Designing a minibinder for a DUF952 domain-containing protein

The target is a DUF952 domain-containing protein, with this sequence: MAMIYHLASGPEWEAATAARAYRMSTRGKSLDDGATFIHAARPEQVGLVANFVYADVTEPLCLLTIDTERLVSAVCDEDLDGSGMAFPHIYGPLNPDAVVAVTPYERGADGRWPDVVPQAVS

The starting binder is: GKTAFQRFLDAVEENADDESVTLKSLAEAVSRRNGVTDKKLYMLYLHYAYAELQRVRKRRRRARQ

Every binding outcome here is computed from a predicted structure, so neither structures nor outcomes are measured.

Q: What happens with F5M in the binder's first helix, together with K40N and L44Q in its third?

A: The variant is less likely to bind, by the model, so the start remains the incumbent, the best design so far. The mutations remove an aromatic ring, a positive charge and a hydrophobic side chain, but neither design is placed reliably on the target, so contacts cannot explain the difference.

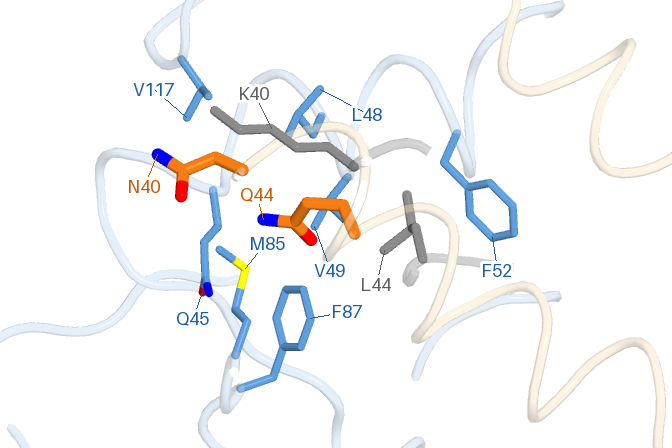
L44Q and K40N near target L48, V49, F52, M85 and F87, with old side chains gray, new ones orange and target residues blue. The close-ups each come from a single predicted structure, whose polar contacts are dashed; some don't hold up in repeat predictions, and the text doesn't count them.

Q: What does R59L, late in helix 3, do?

A: It is predicted to strengthen binding and is kept. The binder now has a defined position, with its L59 against target loop residues D33 and G34. Without a reliable earlier position, it is unclear whether adding leucine or removing arginine matters more.

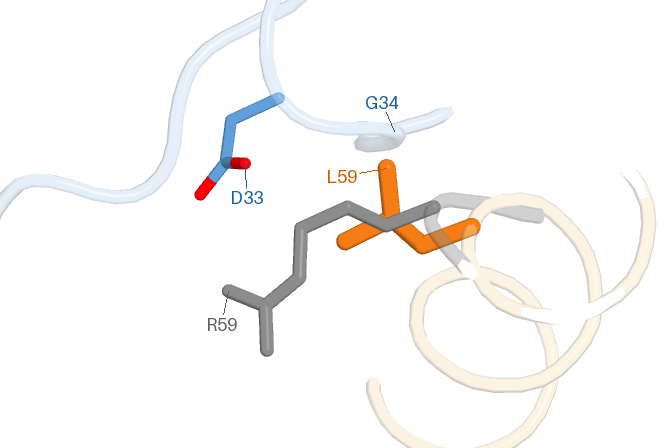
R59L beside target D33 and G34.

Q: How does L46R, in the middle of helix 3, fare?

A: The model finds this variant more likely to bind, making it the incumbent. Leucine merely rests against target D81. Arginine adds a salt bridge to that aspartate, a hydrogen bond to its backbone and contact with target S83, while binder F8 reaches target F52. A polar partner probably suits this acidic loop better than a hydrocarbon does.

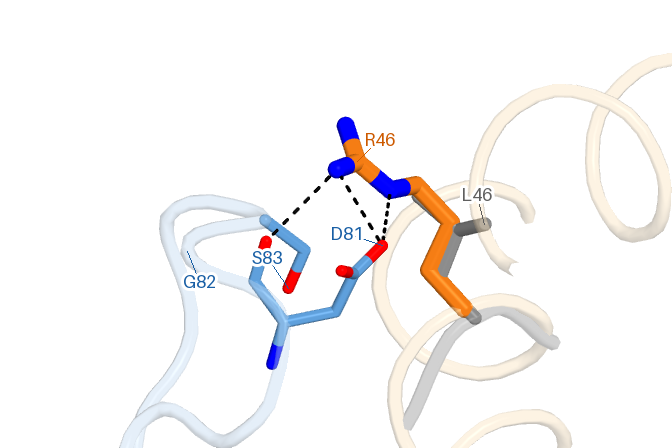
L46R with target D81, G82 and S83.

Q: What about K40I, early in helix 3?

A: Binding is predicted to weaken, so lysine stays. Lysine lies against target M85, whereas isoleucine meets target L48. Binder F8 also loses target F52, and binder L44 loses target V49, suggesting that the new hydrophobic contact comes at the expense of nearby packing.

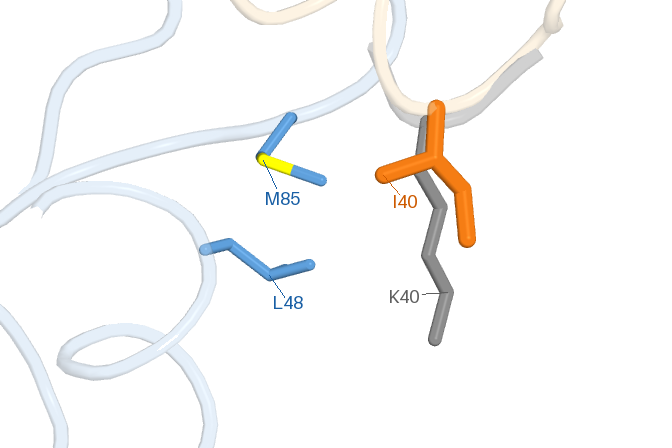
K40I with target L48 and M85.

Q: What follows from pairing A4L in helix 1 with L23A in helix 2?

A: The pair is predicted to strengthen binding, and both carry forward. Binder position 4 only grazes target F52 either way. Binder A23 touches target D81, where leucine had no stable contact, and the backbone of binder K24 gains a hydrogen bond to that aspartate, though binder L44 loses target V49. The smaller alanine may let helix 2 approach, but neither mutation is tested alone.

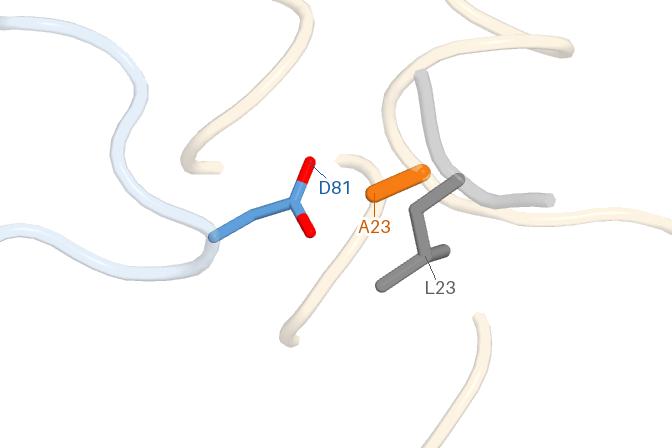
L23A near target D81.

Q: How does the polar mutation L59N compare?

A: Predicted binding is about the same, and leucine is retained. Asparagine replaces packing against target D33 and G34 with hydrogen bonds to the side chain and backbone of D33. This site seems to accept either kind of contact.

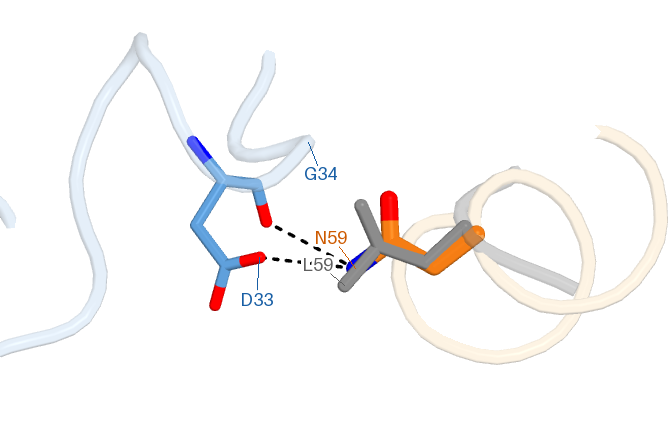
L59N beside target D33 and G34.

Q: What is the effect of R55M in helix 3?

A: By the model, the variant is less likely to bind, and it is dropped. Methionine still lies against target K29, G34 and A35 but gives up arginine's salt bridge and backbone hydrogen bond with target D33. Binder K58 also loses its hydrogen bond to the target G34 backbone. These polar links apparently outweigh any repulsion between arginine and target K29.

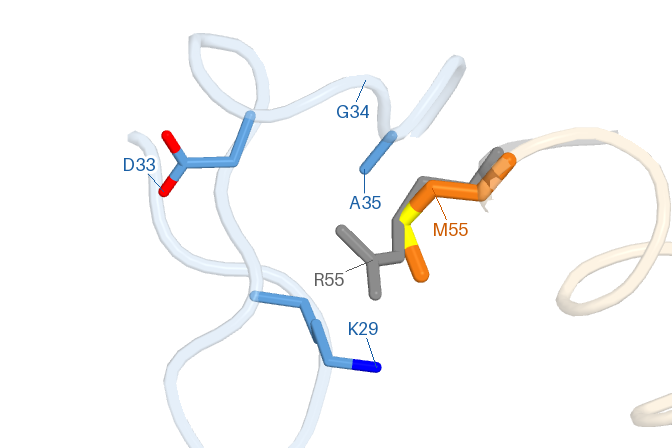
R55M among target K29, D33, G34 and A35.

Q: And an aromatic ring late in helix 3, with L59Y?

A: The variant is about as likely to bind, by the model, so the incumbent stands. Tyrosine touches target D33 but no longer G34, and binder R55 loses its salt bridge to target D33. Since leucine, asparagine and tyrosine perform alike, the earlier gain here may owe most to removing arginine.

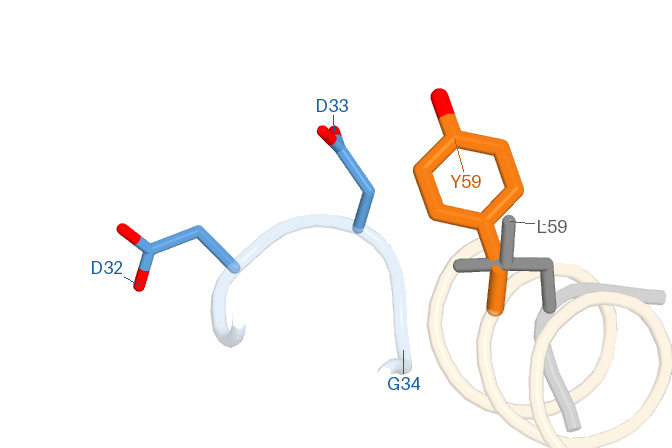
L59Y with target D32, D33 and G34.

Q: What does adding a hydroxyl in helix 1, through F5Y, do?

A: It is predicted to strengthen binding and joins the incumbent. Both rings sit against target F52 and V53, a hydrophobic patch suited to aromatic side chains, while binder Y48 loses contact with target V53. No new hydrogen bond appears, so the contacts leave the gain unexplained.

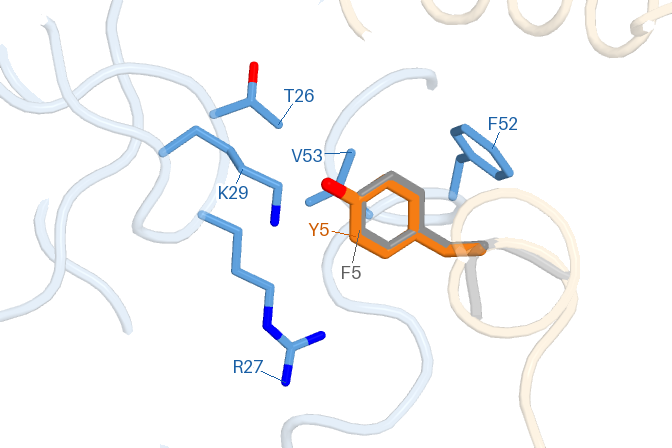
F5Y with target T26, R27, K29, F52 and V53.

Q: How do F8Y in helix 1 and R46K and E52I in helix 3 fare together?

A: This variant is far less likely to bind, by the model, and is discarded. Binder Y8 still meets target F52, but K46 retains only target S83, losing all of arginine's links to target D81. Binder I52 gives up glutamate's contact with the oppositely charged target K29, and binder A23, L41 and Q54 lose contacts too. Lost polar pairing is a plausible cause, though no single mutation can be blamed.

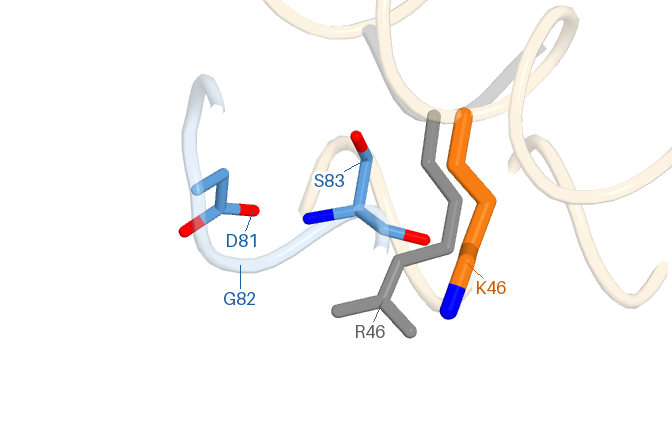
R46K with target D81, G82 and S83.

Q: What about A23K in helix 2, with M43S and R46H in helix 3?

A: Binding is predicted to weaken greatly, and none is kept. Binder K23 only brushes target D81. Where methionine covers target S83, G84 and M85, serine hydrogen-bonds to the S83 backbone and packs only against M85. Histidine keeps target S83 but loses the links to D81. Together, the mutations seem to loosen the hold on this target loop.

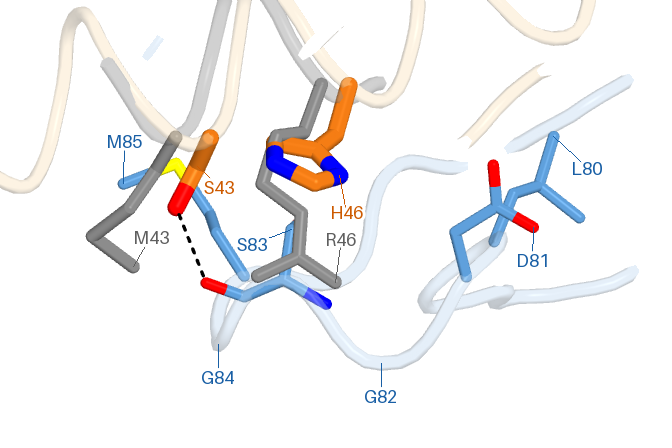
M43S and R46H along target residues L80 to M85.

Q: What happens when K58S shortens a side chain late in helix 3?

A: Predicted binding hardly moves, and lysine remains. Serine gives up hydrogen bonds to target T36 and the G34 backbone without forming any lasting contact, and binder Q54 also loses its bond to target T36. These bonds may add little because water can satisfy the same groups.

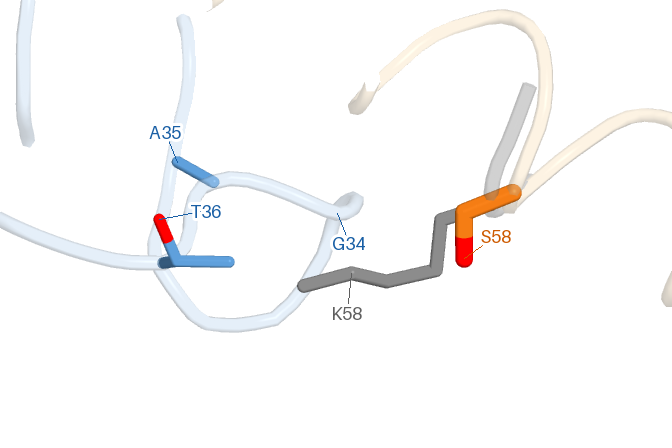
K58S near target G34, A35 and T36.

Q: How does Y50R, midway along helix 3, compare?

A: The model finds it about equally likely to bind, so tyrosine stays. Both side chains lie against target L80 and D81, and arginine adds a salt bridge to D81. Binder R46 already pairs with that aspartate, which may leave little for a second positive charge to gain.

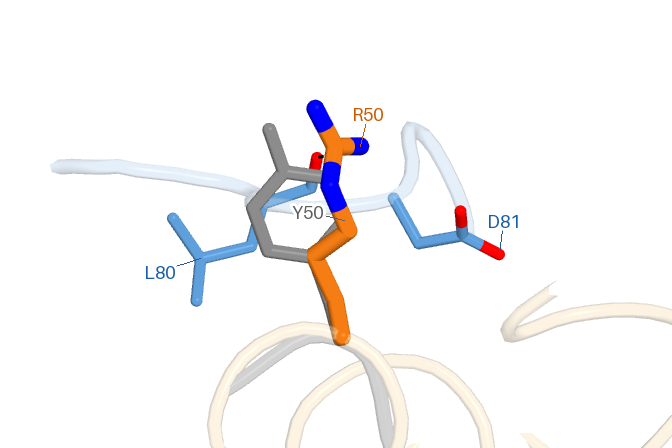
Y50R beside target L80 and D81.

Q: What does replacing a helix 3 ring with a flexible chain, Y48M, do?

A: It leaves predicted binding essentially unchanged and is not adopted. Methionine keeps target T26 and F52 and exchanges target H39 for V53. Binder L4, K40 and L44 gain contacts on the target's hydrophobic helix, perhaps offsetting the lost ring.

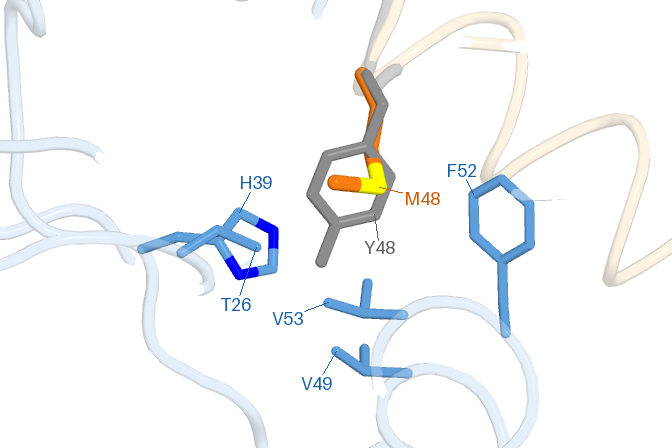
Y48M with target T26, H39, V49, F52 and V53.

Q: And Y48L at the same position?

A: Predicted binding is again level with the incumbent, which keeps its tyrosine. Leucine retains only target F52, while the same three binder residues gain contacts. The position seems to tolerate several sizeable hydrophobic side chains.

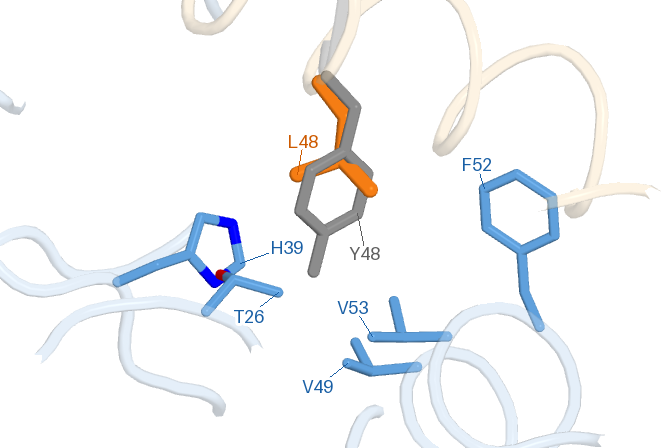
Y48L with target T26, H39, V49, F52 and V53.

Q: What comes of Q6D in helix 1, with Y45I and R46S in helix 3?

A: The variant is more likely to bind, by the model, and becomes the incumbent. Binder D6 trades a hydrogen bond to target D56 for a nearby like charge, I45 preserves contact with target F52, and S46 replaces arginine's links to target D81 with a hydrogen bond. Elsewhere, binder L4, K24 and K40 gain packing on target F52, G82 and L48 respectively, while binder A23 and H47 lose target D81 and L80. Smaller side chains may let the binder settle differently, but the credit belongs to the set.

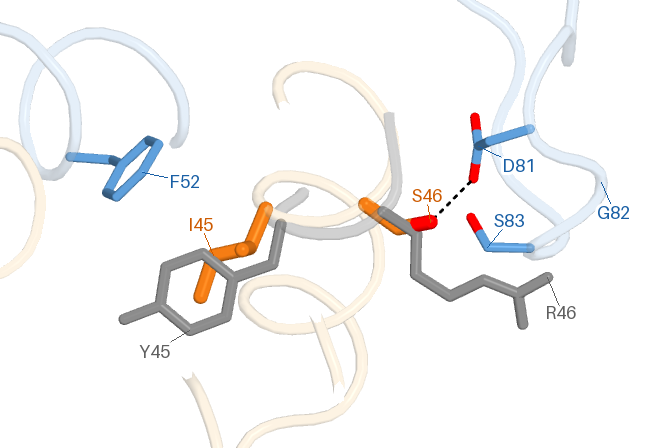
R46S and Y45I with target F52, D81, G82 and S83.

Q: How do A23R in helix 2 and S46Y in helix 3 fare?

A: They are predicted to weaken binding and are not kept. Binder R23 gains a salt bridge to target D81 and contact with L80, while binder Y46 both hydrogen-bonds to and rests against target D81. However, binder K24 and M43 lose target G82 and G84, and binder H47 loses its hydrogen bond to target H39. The combined bulk may displace these neighbours.

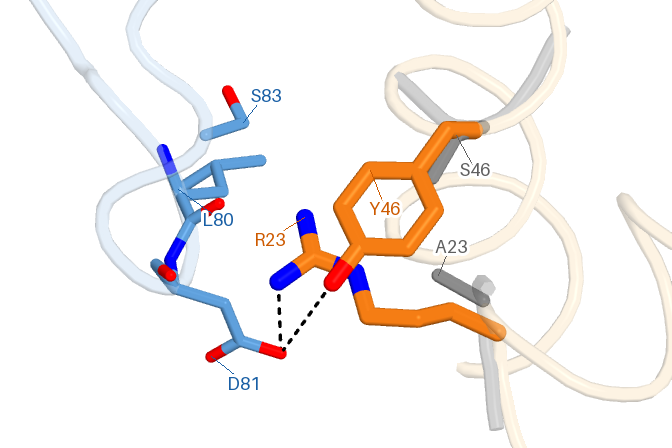
S46Y and A23R near target L80, D81 and S83.

The best design overall carries A4L, F5Y, Q6D, L23A, Y45I, L46S and R59L. Its modelled interface is confident, and by the model it is far more likely to bind than the start. Its sequence is: GKTLYDRFLDAVEENADDESVTAKSLAEAVSRRNGVTDKKLYMLISHYAYAELQRVRKLRRRARQ

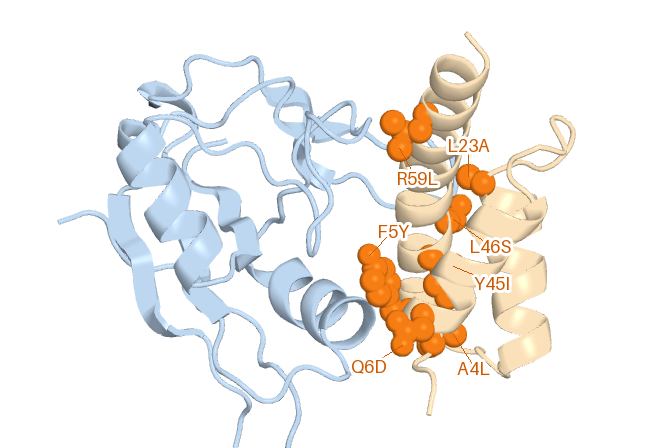
The final complex, with the target pale blue, the binder pale orange and side chains that differ from the start as orange spheres.

The predictions favor a binder that lays helix 3 across three parts of the target, with support from helices 1 and 2. The first is the hydrophobic helix around target F52, covered by nonpolar or aromatic side chains at binder positions 4, 5, 8, 41, 44, 45 and 48. Tyrosine is preferred to phenylalanine at 5, while tyrosine, methionine and leucine all serve at 48.

At the target loop from L80 to M85, the favored binder has lysine rather than isoleucine at 40, methionine at 43, a small residue at 23 and a hydrogen-bonding partner for target D81 at 46, either arginine or, in the final combination, serine. Binder H47 bonds to target H39 alongside, though it is never varied. At the target loop around D33, the predictions favor arginine at binder position 55, while 58 accepts serine and 59 accepts varied uncharged residues.

The changes to avoid, by the model, are arginine at binder position 59, methionine at 55, and combinations that strip contacts from target D81 or put bulky residues at both 23 and 46. An added salt bridge does not by itself improve predicted binding, so judge each mutation by what its neighbours gain and lose as well.